Side-chain replacements in a minibinder against Peptidase M23

The target was Peptidase M23 from Faecalibacterium.

Target sequence: MAMNASVSAIQDMEKTLADTVRNLDTLSEKISTNFRPSADWNDNQAVAYNQVMQKIARLVKSPTADLKKQQEKLKQLEELVRSYQSHQFNG

Starting binder sequence: SRAWARPALESMERILVGVMEKQGVDTSRVREIFAGLIRASERGDLAALIERVAYLFEEMTKLFNRSRSSRARSRIISVGEHLAEFDERFLAD

In silico complex, binder last:
């Protein structure tokens, strides 16, 4: 980070985080909507399995808020680096 | 360190594979998924880990739906509960 903090490197990290967030959202939706026990889900074990599945779906989504905050920080860092480079050349 | 992760995953695999073998279900896909989970956990690769958790739940849901005995279903639920605890611990790290 500190040795080579170019705008290009920051942009690459922004893209990696954005791709990760999108993939996690897609996976959580897939768990929530596409992987369901059969239509006779009316007994105690079907309820218990569904509760576990919903807990996993929540856990899969849990990193996305923090990752989105890191994206915002990277955008702020990119702006600072661009500003510094602009003033350095004019100065 | 994540030294706790491999034994936890191997224990879950043994239970799930045991259910599958008693039903004559092919275990190769589930074993492959657990190998991927172990590799992802040892590398600290969150995205790879979460992806394979989703693959595992797809297989567990198929197994749950085909299982006719209360014991088999209870074991599948137990694996799911341990997997949730595993994920929670991994994310806290």
């Amino acid at each position: 980070m500190a040795m080579n903090a170019s705008v290009s490197a920051i942009q690459d990290m922004e893209k990696t985080l954005a791709d990760t967030v999108r993939n996690l959202d897609t996976l959580s939706e897939k768990i929530s909507t596409n992987f369901r026990p059969s239509a006779d889900w009316n007994d105690n074990q079907a309820v218990a399995y569904n509760q576990v599945m919903q807990k996993i779906a929540r856990l899969v989504k849990s990193p996305t808020a923090d990752l989105k905050k890191q994206q915002e920080k990277l955008k702020q860092l990119e702006e600072l680096v661009r500003s510094y480079q602009s003033h350095q050349f004019n100065g | 360190s994540r030294a706790w992760a491999r034994p936890a995953l191997e224990s879950m695999e043994r239970i799930l594979v045991g259910v599958m073998e008693k039903q004559g279900v092919d275990t190769s896909r589930v074993r492959e998924i657990f190998a991927g989970l172990i590799r992802a956990s040892e590398r600290g690769d969150l995205a790879a880990l979460i992806e394979r958790v989703a693959y595992l739940f797809e297989e567990m849901t198929k197994l749950f739906n085909r299982s006719r005995s209360s014991r088999a279903r209870s074991r599948i639920i137990s694996v799911g509960e341990h997997l949730a605890e595993f994920d929670e611990r991994f994310l806290a790290d």

Every structure and every change in binding described here was computed by a model, and none was measured.

In round 1, binder Arg73 in helix 4 was changed to Thr, and the replacement was predicted to be tolerated. The arginine had formed a salt bridge with target Asp43 and rested against target Gln45. Threonine, short and uncharged, gave up the bridge and hydrogen bonded to Gln45, while binder Ser70 lost a hydrogen bond to that residue and binder Arg68 came against target Trp41. These shifts may have offset one another. The starting sequence remained the working design.

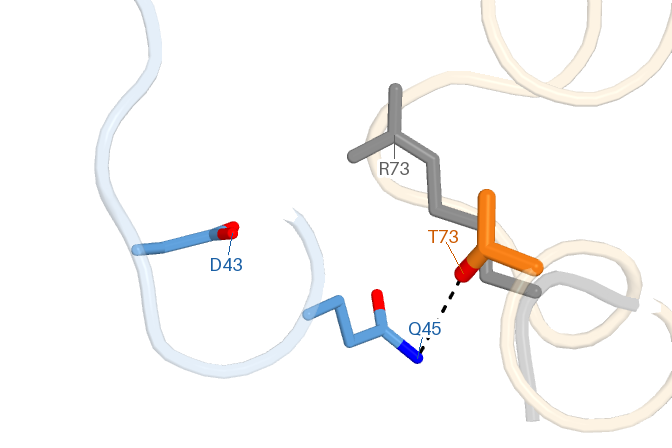
Arg73 to Thr beside target Asp43 and Gln45, with the old side chain in gray, the new one in orange and target residues in blue. Throughout, dashed lines are the polar contacts of just the one model drawn; the text follows the consensus of the predictions, so the two can differ.

Round 2 combined Ser11 to Glu in helix 1, Glu51 to Ser in helix 3 and Leu83 to Val in helix 4, and predicted binding was weaker. Position 11 had no steady contact with the target in either form. Glu51 had grazed target Leu27 and Leu83 had grazed target Ile56, but neither shorter successor kept its contact, and the binder sat in a different pose. Those marginal contacts may have helped to seat it, though no single replacement could be blamed. All three were dropped.

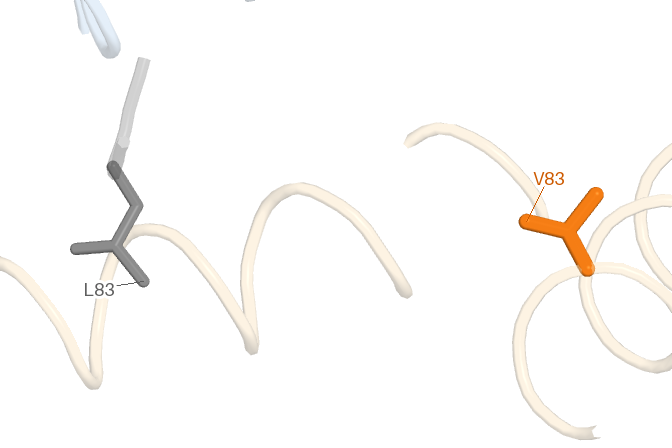
Leu83 to Val, with the old binder laid onto the new pose and no target residue close enough to draw.

Round 3 brought Ala47 to Leu and Tyr55 to Asp in helix 3, along with Asp87 to Leu in helix 4, for a predicted gain. Positions 47 and 55 had lacked steady contacts; now Leu47 reached target Asn23 and Asp55 formed a salt bridge with target Lys30. Asp87 had only skimmed target Ile56 and Leu59, whereas Leu87 settled against Ile56, putting a hydrocarbon where a charge had faced a nonpolar surface. Binder Thr61 lost contact with target Phe35. Any of the three replacements could have helped, and they entered the working design together.

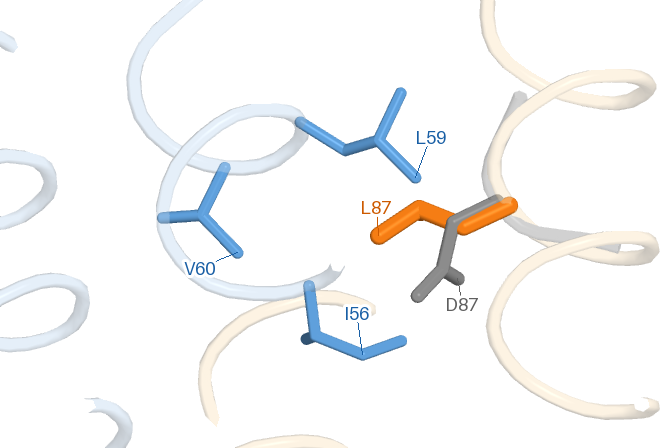
Asp87 to Leu, with target Ile56, Leu59 and Val60.

Ile50 to Val, in helix 3, made predicted binding stronger in round 4. Both side chains lay against target Leu24, Leu27 and Val60, so the contacts alone did not explain the difference. Valine keeps isoleucine's branching near the backbone but has one carbon fewer, and it may have fitted this hydrophobic patch with less crowding. Val50 was carried forward.

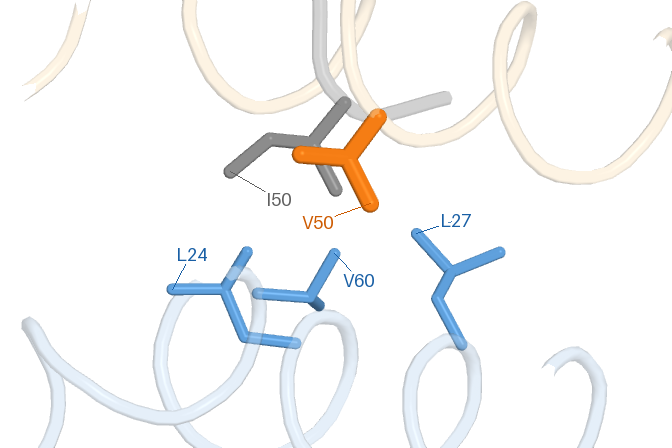
Ile50 to Val among target Leu24, Leu27 and Val60.

Round 5 changed Phe57 to Met, Glu58 to Gly and Phe64 to Tyr, all in helix 3, and the set was predicted to be damaging. Phe57 had touched target Tyr49, Val52, Met53 and Ile56; methionine traded the first two for Ile31 and Phe35. Gly58 brushed Phe35, where glutamate had made no steady contact. Tyr64 stayed against target Trp41 and Tyr49, but hydrogen bonded to the backbone of Gln45 and Ala46 in place of the earlier packing there. Glycine may have loosened the helix, or the new hydroxyl may have been costly to bury, but the effects were not separated. None was kept.

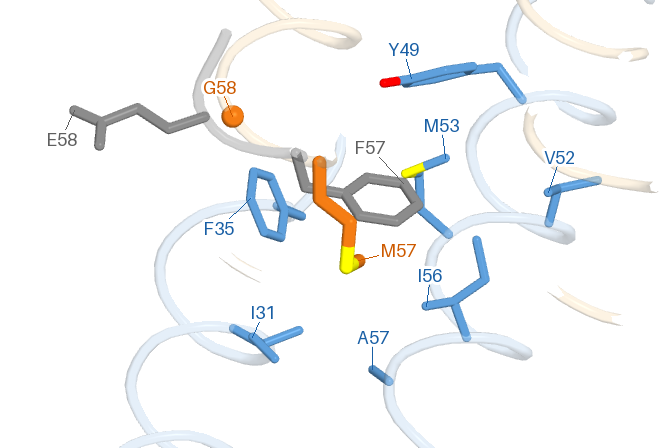
Phe57 to Met and Glu58 to Gly, with target residues including Ile31, Phe35, Tyr49, Val52, Met53 and Ile56.

In round 6, Leu46 to Lys and Glu51 to Asp in helix 3, with Ala84 to Gly in helix 4, produced a large predicted loss. Lysine abandoned the leucine's contact with target Pro63. Asp51 scarcely reached target Leu27, on which Glu51 had rested in the working design. Ala84 had sat against target Lys55 and Ile56, while glycine only skimmed Ile56 and Leu59. Binder Leu47, Val50 and Ala54 also gained or lost partners. Thinner packing on both helices was a plausible cause, and the working design stayed as it was.

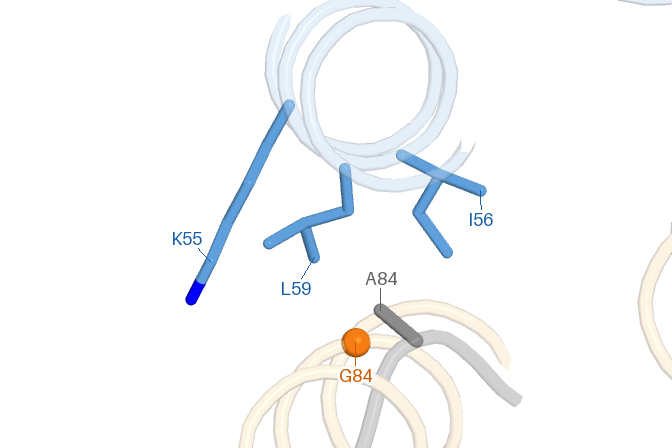
Ala84 to Gly, with target Lys55, Ile56 and Leu59.

Round 7 tried Val50 to Leu alone, and predicted binding weakened. Leucine kept target Leu24 and Val60 but lost Leu27, which both valine and isoleucine had reached. Since valine outranked both larger residues, the patch seemed to suit a compact side chain, with branching near the backbone perhaps helping it meet Leu27. Val50 stayed.

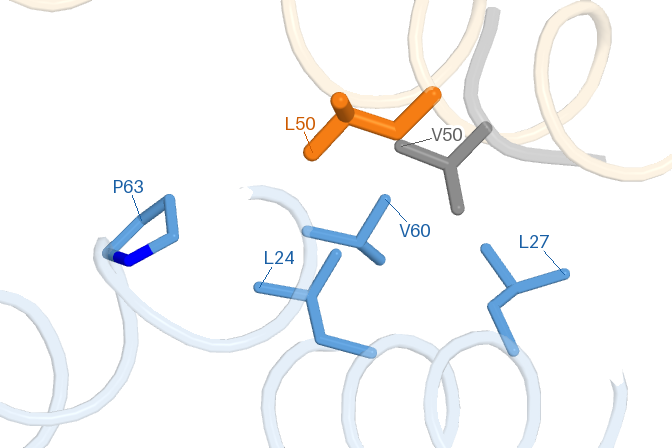
Val50 to Leu, with target Leu24, Leu27, Val60 and Pro63.

Round 8 put together Glu51 to Asp, Phe64 to Trp and Leu87 to Arg, and predicted binding was far weaker. The model could not place this binder reliably, so its new contacts were unknown. Previously, Glu51 had met target Leu27, Phe64 had nestled among target Trp41, Gln45, Ala46 and Tyr49, and Leu87 had covered target Ile56 and Leu59. An oversized ring at 64 or a charge at 87 could have disrupted that packing. Asp51 appeared in round 6 too, but never on its own. The set was discarded.

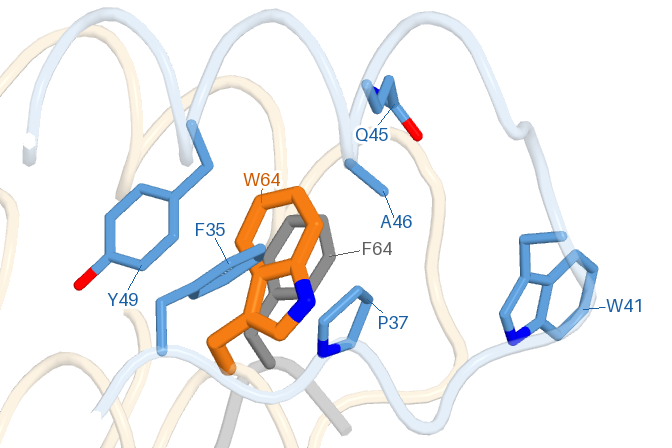
Phe64 to Trp, with target Phe35, Pro37, Trp41, Gln45, Ala46 and Tyr49.

Arg43 to Gln, in helix 2, left predicted binding about the same in round 9. Neither residue made steady contact with the target, which probably explained why removing the positive charge mattered so little. The working design kept Arg43.

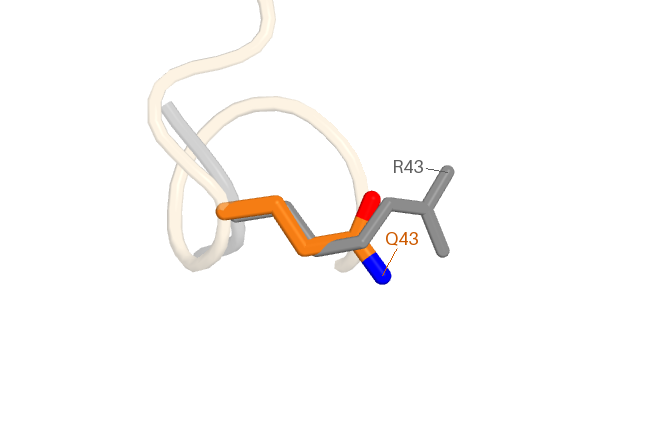
Arg43 to Gln, with no target residue near enough to draw.

In round 10, Leu83 to Trp in helix 4 was predicted to be tolerated. Leucine had lain against target Ile56 in the working design, but the much larger tryptophan made only glancing contact with it. Binder Ala54 also lost target Ile31, and binder Ala84 lost Ile56. The extra bulk apparently added no useful packing, and Leu83 was retained.

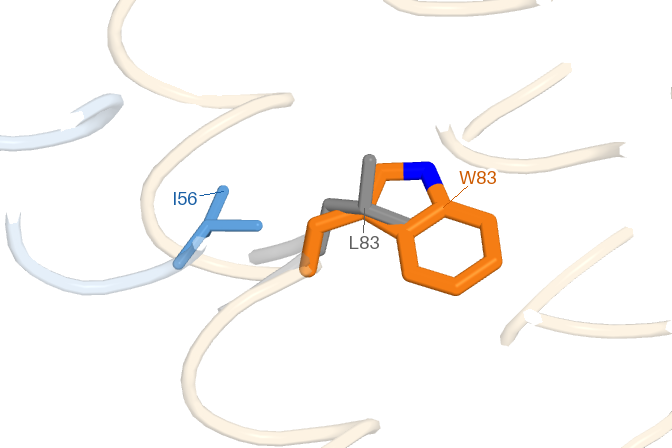
Leu83 to Trp beside target Ile56.

Round 11 changed Leu91 to Met near the end of helix 4, with no clear effect on predicted binding. The flexible methionine held on to target Leu59 and also reached Pro63. Meanwhile, binder Leu46 lost Pro63, and binder Glu88 lost its salt bridge with target Lys55. This looked like a redistribution of contacts with no net benefit, and it was not adopted.

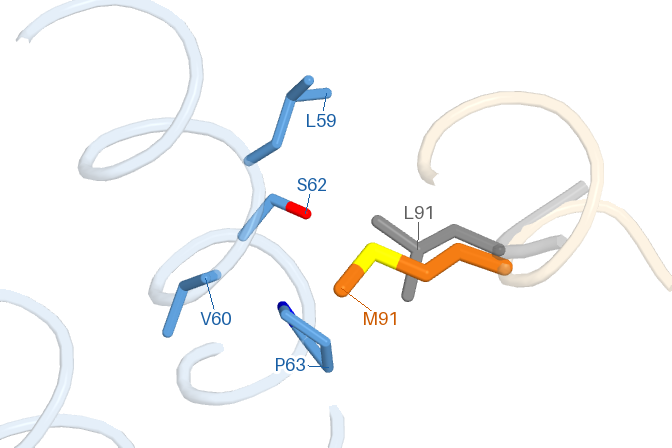
Leu91 to Met, with target Leu59, Val60, Ser62 and Pro63.

Ser70 to Pro, in helix 4, came out neutral in the predictions for round 12. Proline has no hydroxyl, so the side-chain hydrogen bond to target Gln45 disappeared, while the backbone one survived. Binder Phe64 picked up target Phe35, and binder Arg73 stopped leaning on Gln45. As in round 1, the serine's side-chain bond appeared dispensable, though Ser70 remained in the working design.

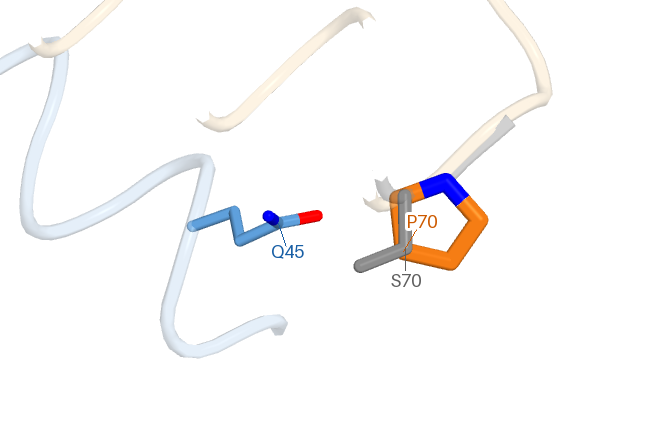
Ser70 to Pro beside target Gln45.

Round 13 tested Thr61 to Val in helix 3, and predicted binding was essentially unchanged. Valine has nearly the same shape, with a methyl in place of the hydroxyl. It lost the side-chain hydrogen bond to target Tyr49 but kept the backbone bond and the contacts with Phe35 and Tyr49, adding target Arg36 and Pro37. Binder Ser74 also gained a hydrogen bond to target Gln45. These additions may have made up for the missing bond. Thr61 stayed.

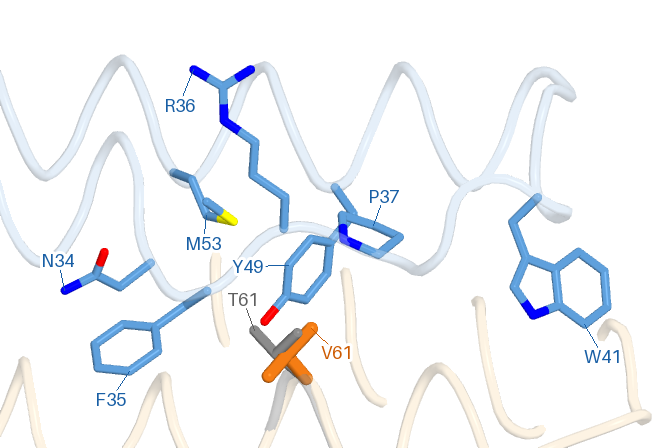
Thr61 to Val, with target residues including Phe35, Arg36, Pro37 and Tyr49.

In round 14, Glu88 to Asp in helix 4 was predicted to be tolerated. The shorter acid still touched target Leu59 but no longer formed the salt bridge with target Lys55. That bridge seemed to contribute little, as is common for ion pairs that compete with water. The working design kept glutamate.

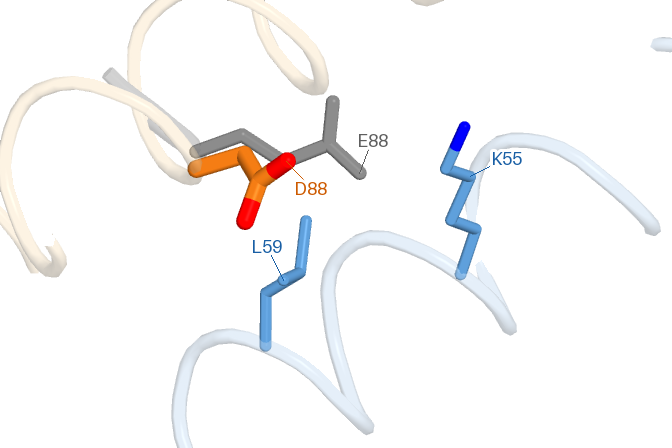
Glu88 to Asp, with target Lys55 and Leu59.

Round 15 changed Phe57 to Tyr and gave a predicted loss. Of the phenylalanine's target partners, tyrosine kept only Met53, leaving Tyr49, Val52 and Ile56 and meeting Ile31 instead. Binder Ala84 lost Ile56 as well. The added hydroxyl may have made an already large ring harder to accommodate on this mostly nonpolar surface. The replacement was dropped.

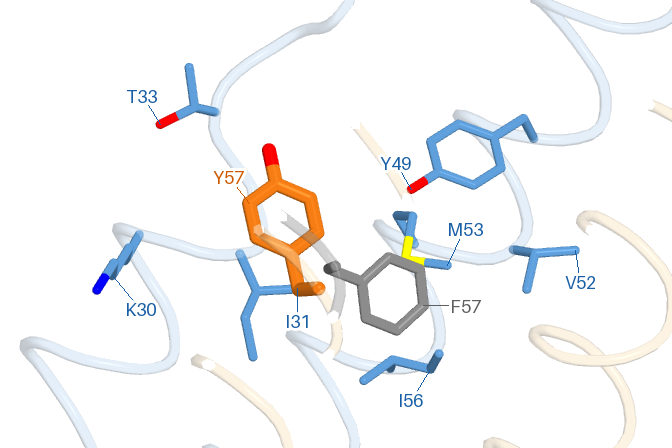
Phe57 to Tyr, with target residues including Ile31, Tyr49, Val52, Met53 and Ile56.

Ile77 to Met, in helix 4, left predicted binding about level in round 16. Methionine met the same target residues as isoleucine, namely Gln45, Ala48 and Tyr49, although binder Ile76 lost its contact with Tyr49. Either hydrophobic shape seemed acceptable, and the working design retained Ile77.

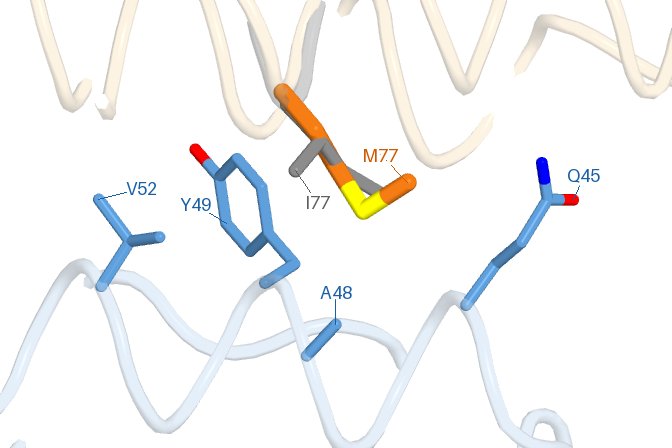
Ile77 to Met, with target Gln45, Ala48, Tyr49 and Val52.

Round 17 changed Phe57 to Ala in helix 3, which was predicted to be advantageous. Alanine touched only target Ile31, giving up all of the ring's partners, while binder Phe64 gained target Phe35 and binder Ala84 lost target Ile56. The contacts did not readily explain the gain, especially as Tyr57 and Met57 had also reached Ile31 in designs that fared worse. One possibility was that bulky residues crowded this spot and alanine let the surrounding helix sit more comfortably. Ala57 entered the working design.

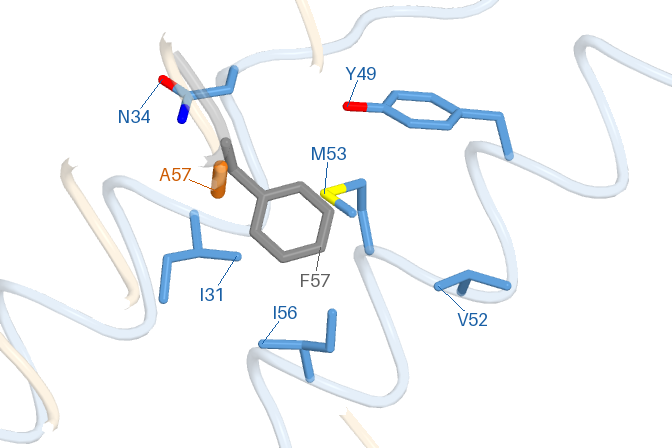
Phe57 to Ala, with target Ile31, Asn34, Tyr49, Val52, Met53 and Ile56.

The best design overall carried Ala47 to Leu, Ile50 to Val, Tyr55 to Asp, Phe57 to Ala and Asp87 to Leu. Its predicted binding was far stronger than that of the starting binder, and its interface was modelled with confidence.

Final binder sequence: SRAWARPALESMERILVGVMEKQGVDTSRVREIFAGLIRASERGDLLALVERVADLAEEMTKLFNRSRSSRARSRIISVGEHLAEFLERFLAD

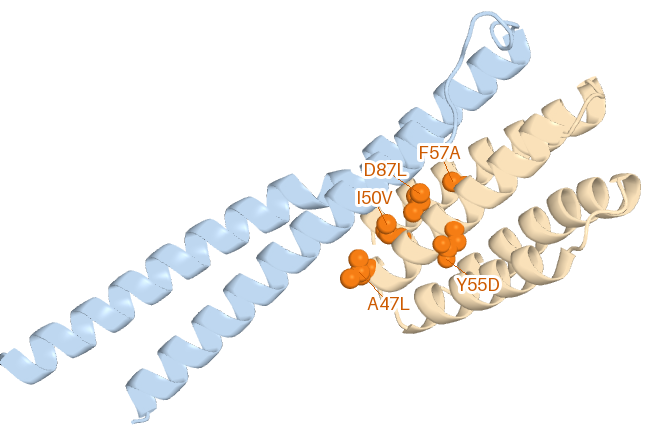
The whole final complex, with the target in pale blue, the binder in pale orange and side chains that differ from the start as orange spheres.

The predictions favored a largely hydrophobic binder face on helices 3 and 4. Along helix 3, that meant leucines at 46 and 47 against target Pro63 and Asn23, a compact valine at 50 against Leu24, Leu27 and Val60, and alanines at 54 and 57 against Ile31. Around target Tyr49, the binder presented Thr or Val at 61, Phe at 64, Ile at 76 and Ile or Met at 77. Farther along helix 4, Leu83, Ala84, Leu87 and Leu91 covered the target stretch containing Lys55, Ile56 and Leu59.

Polar contacts appeared more negotiable, since the side-chain hydrogen bonds at binder 61 and 70 and the salt bridges at 73 and 88 could each be given up with little predicted change. The clearest single predicted gains came from smaller side chains at 50 and 57, and the predictions argued against Leu and Tyr at those respective positions. With less certainty, because these were tried only in combinations, they also discouraged positive charges at 46 and 87, glycine at 58 and 84, shorter residues at 51 and larger rings at 64.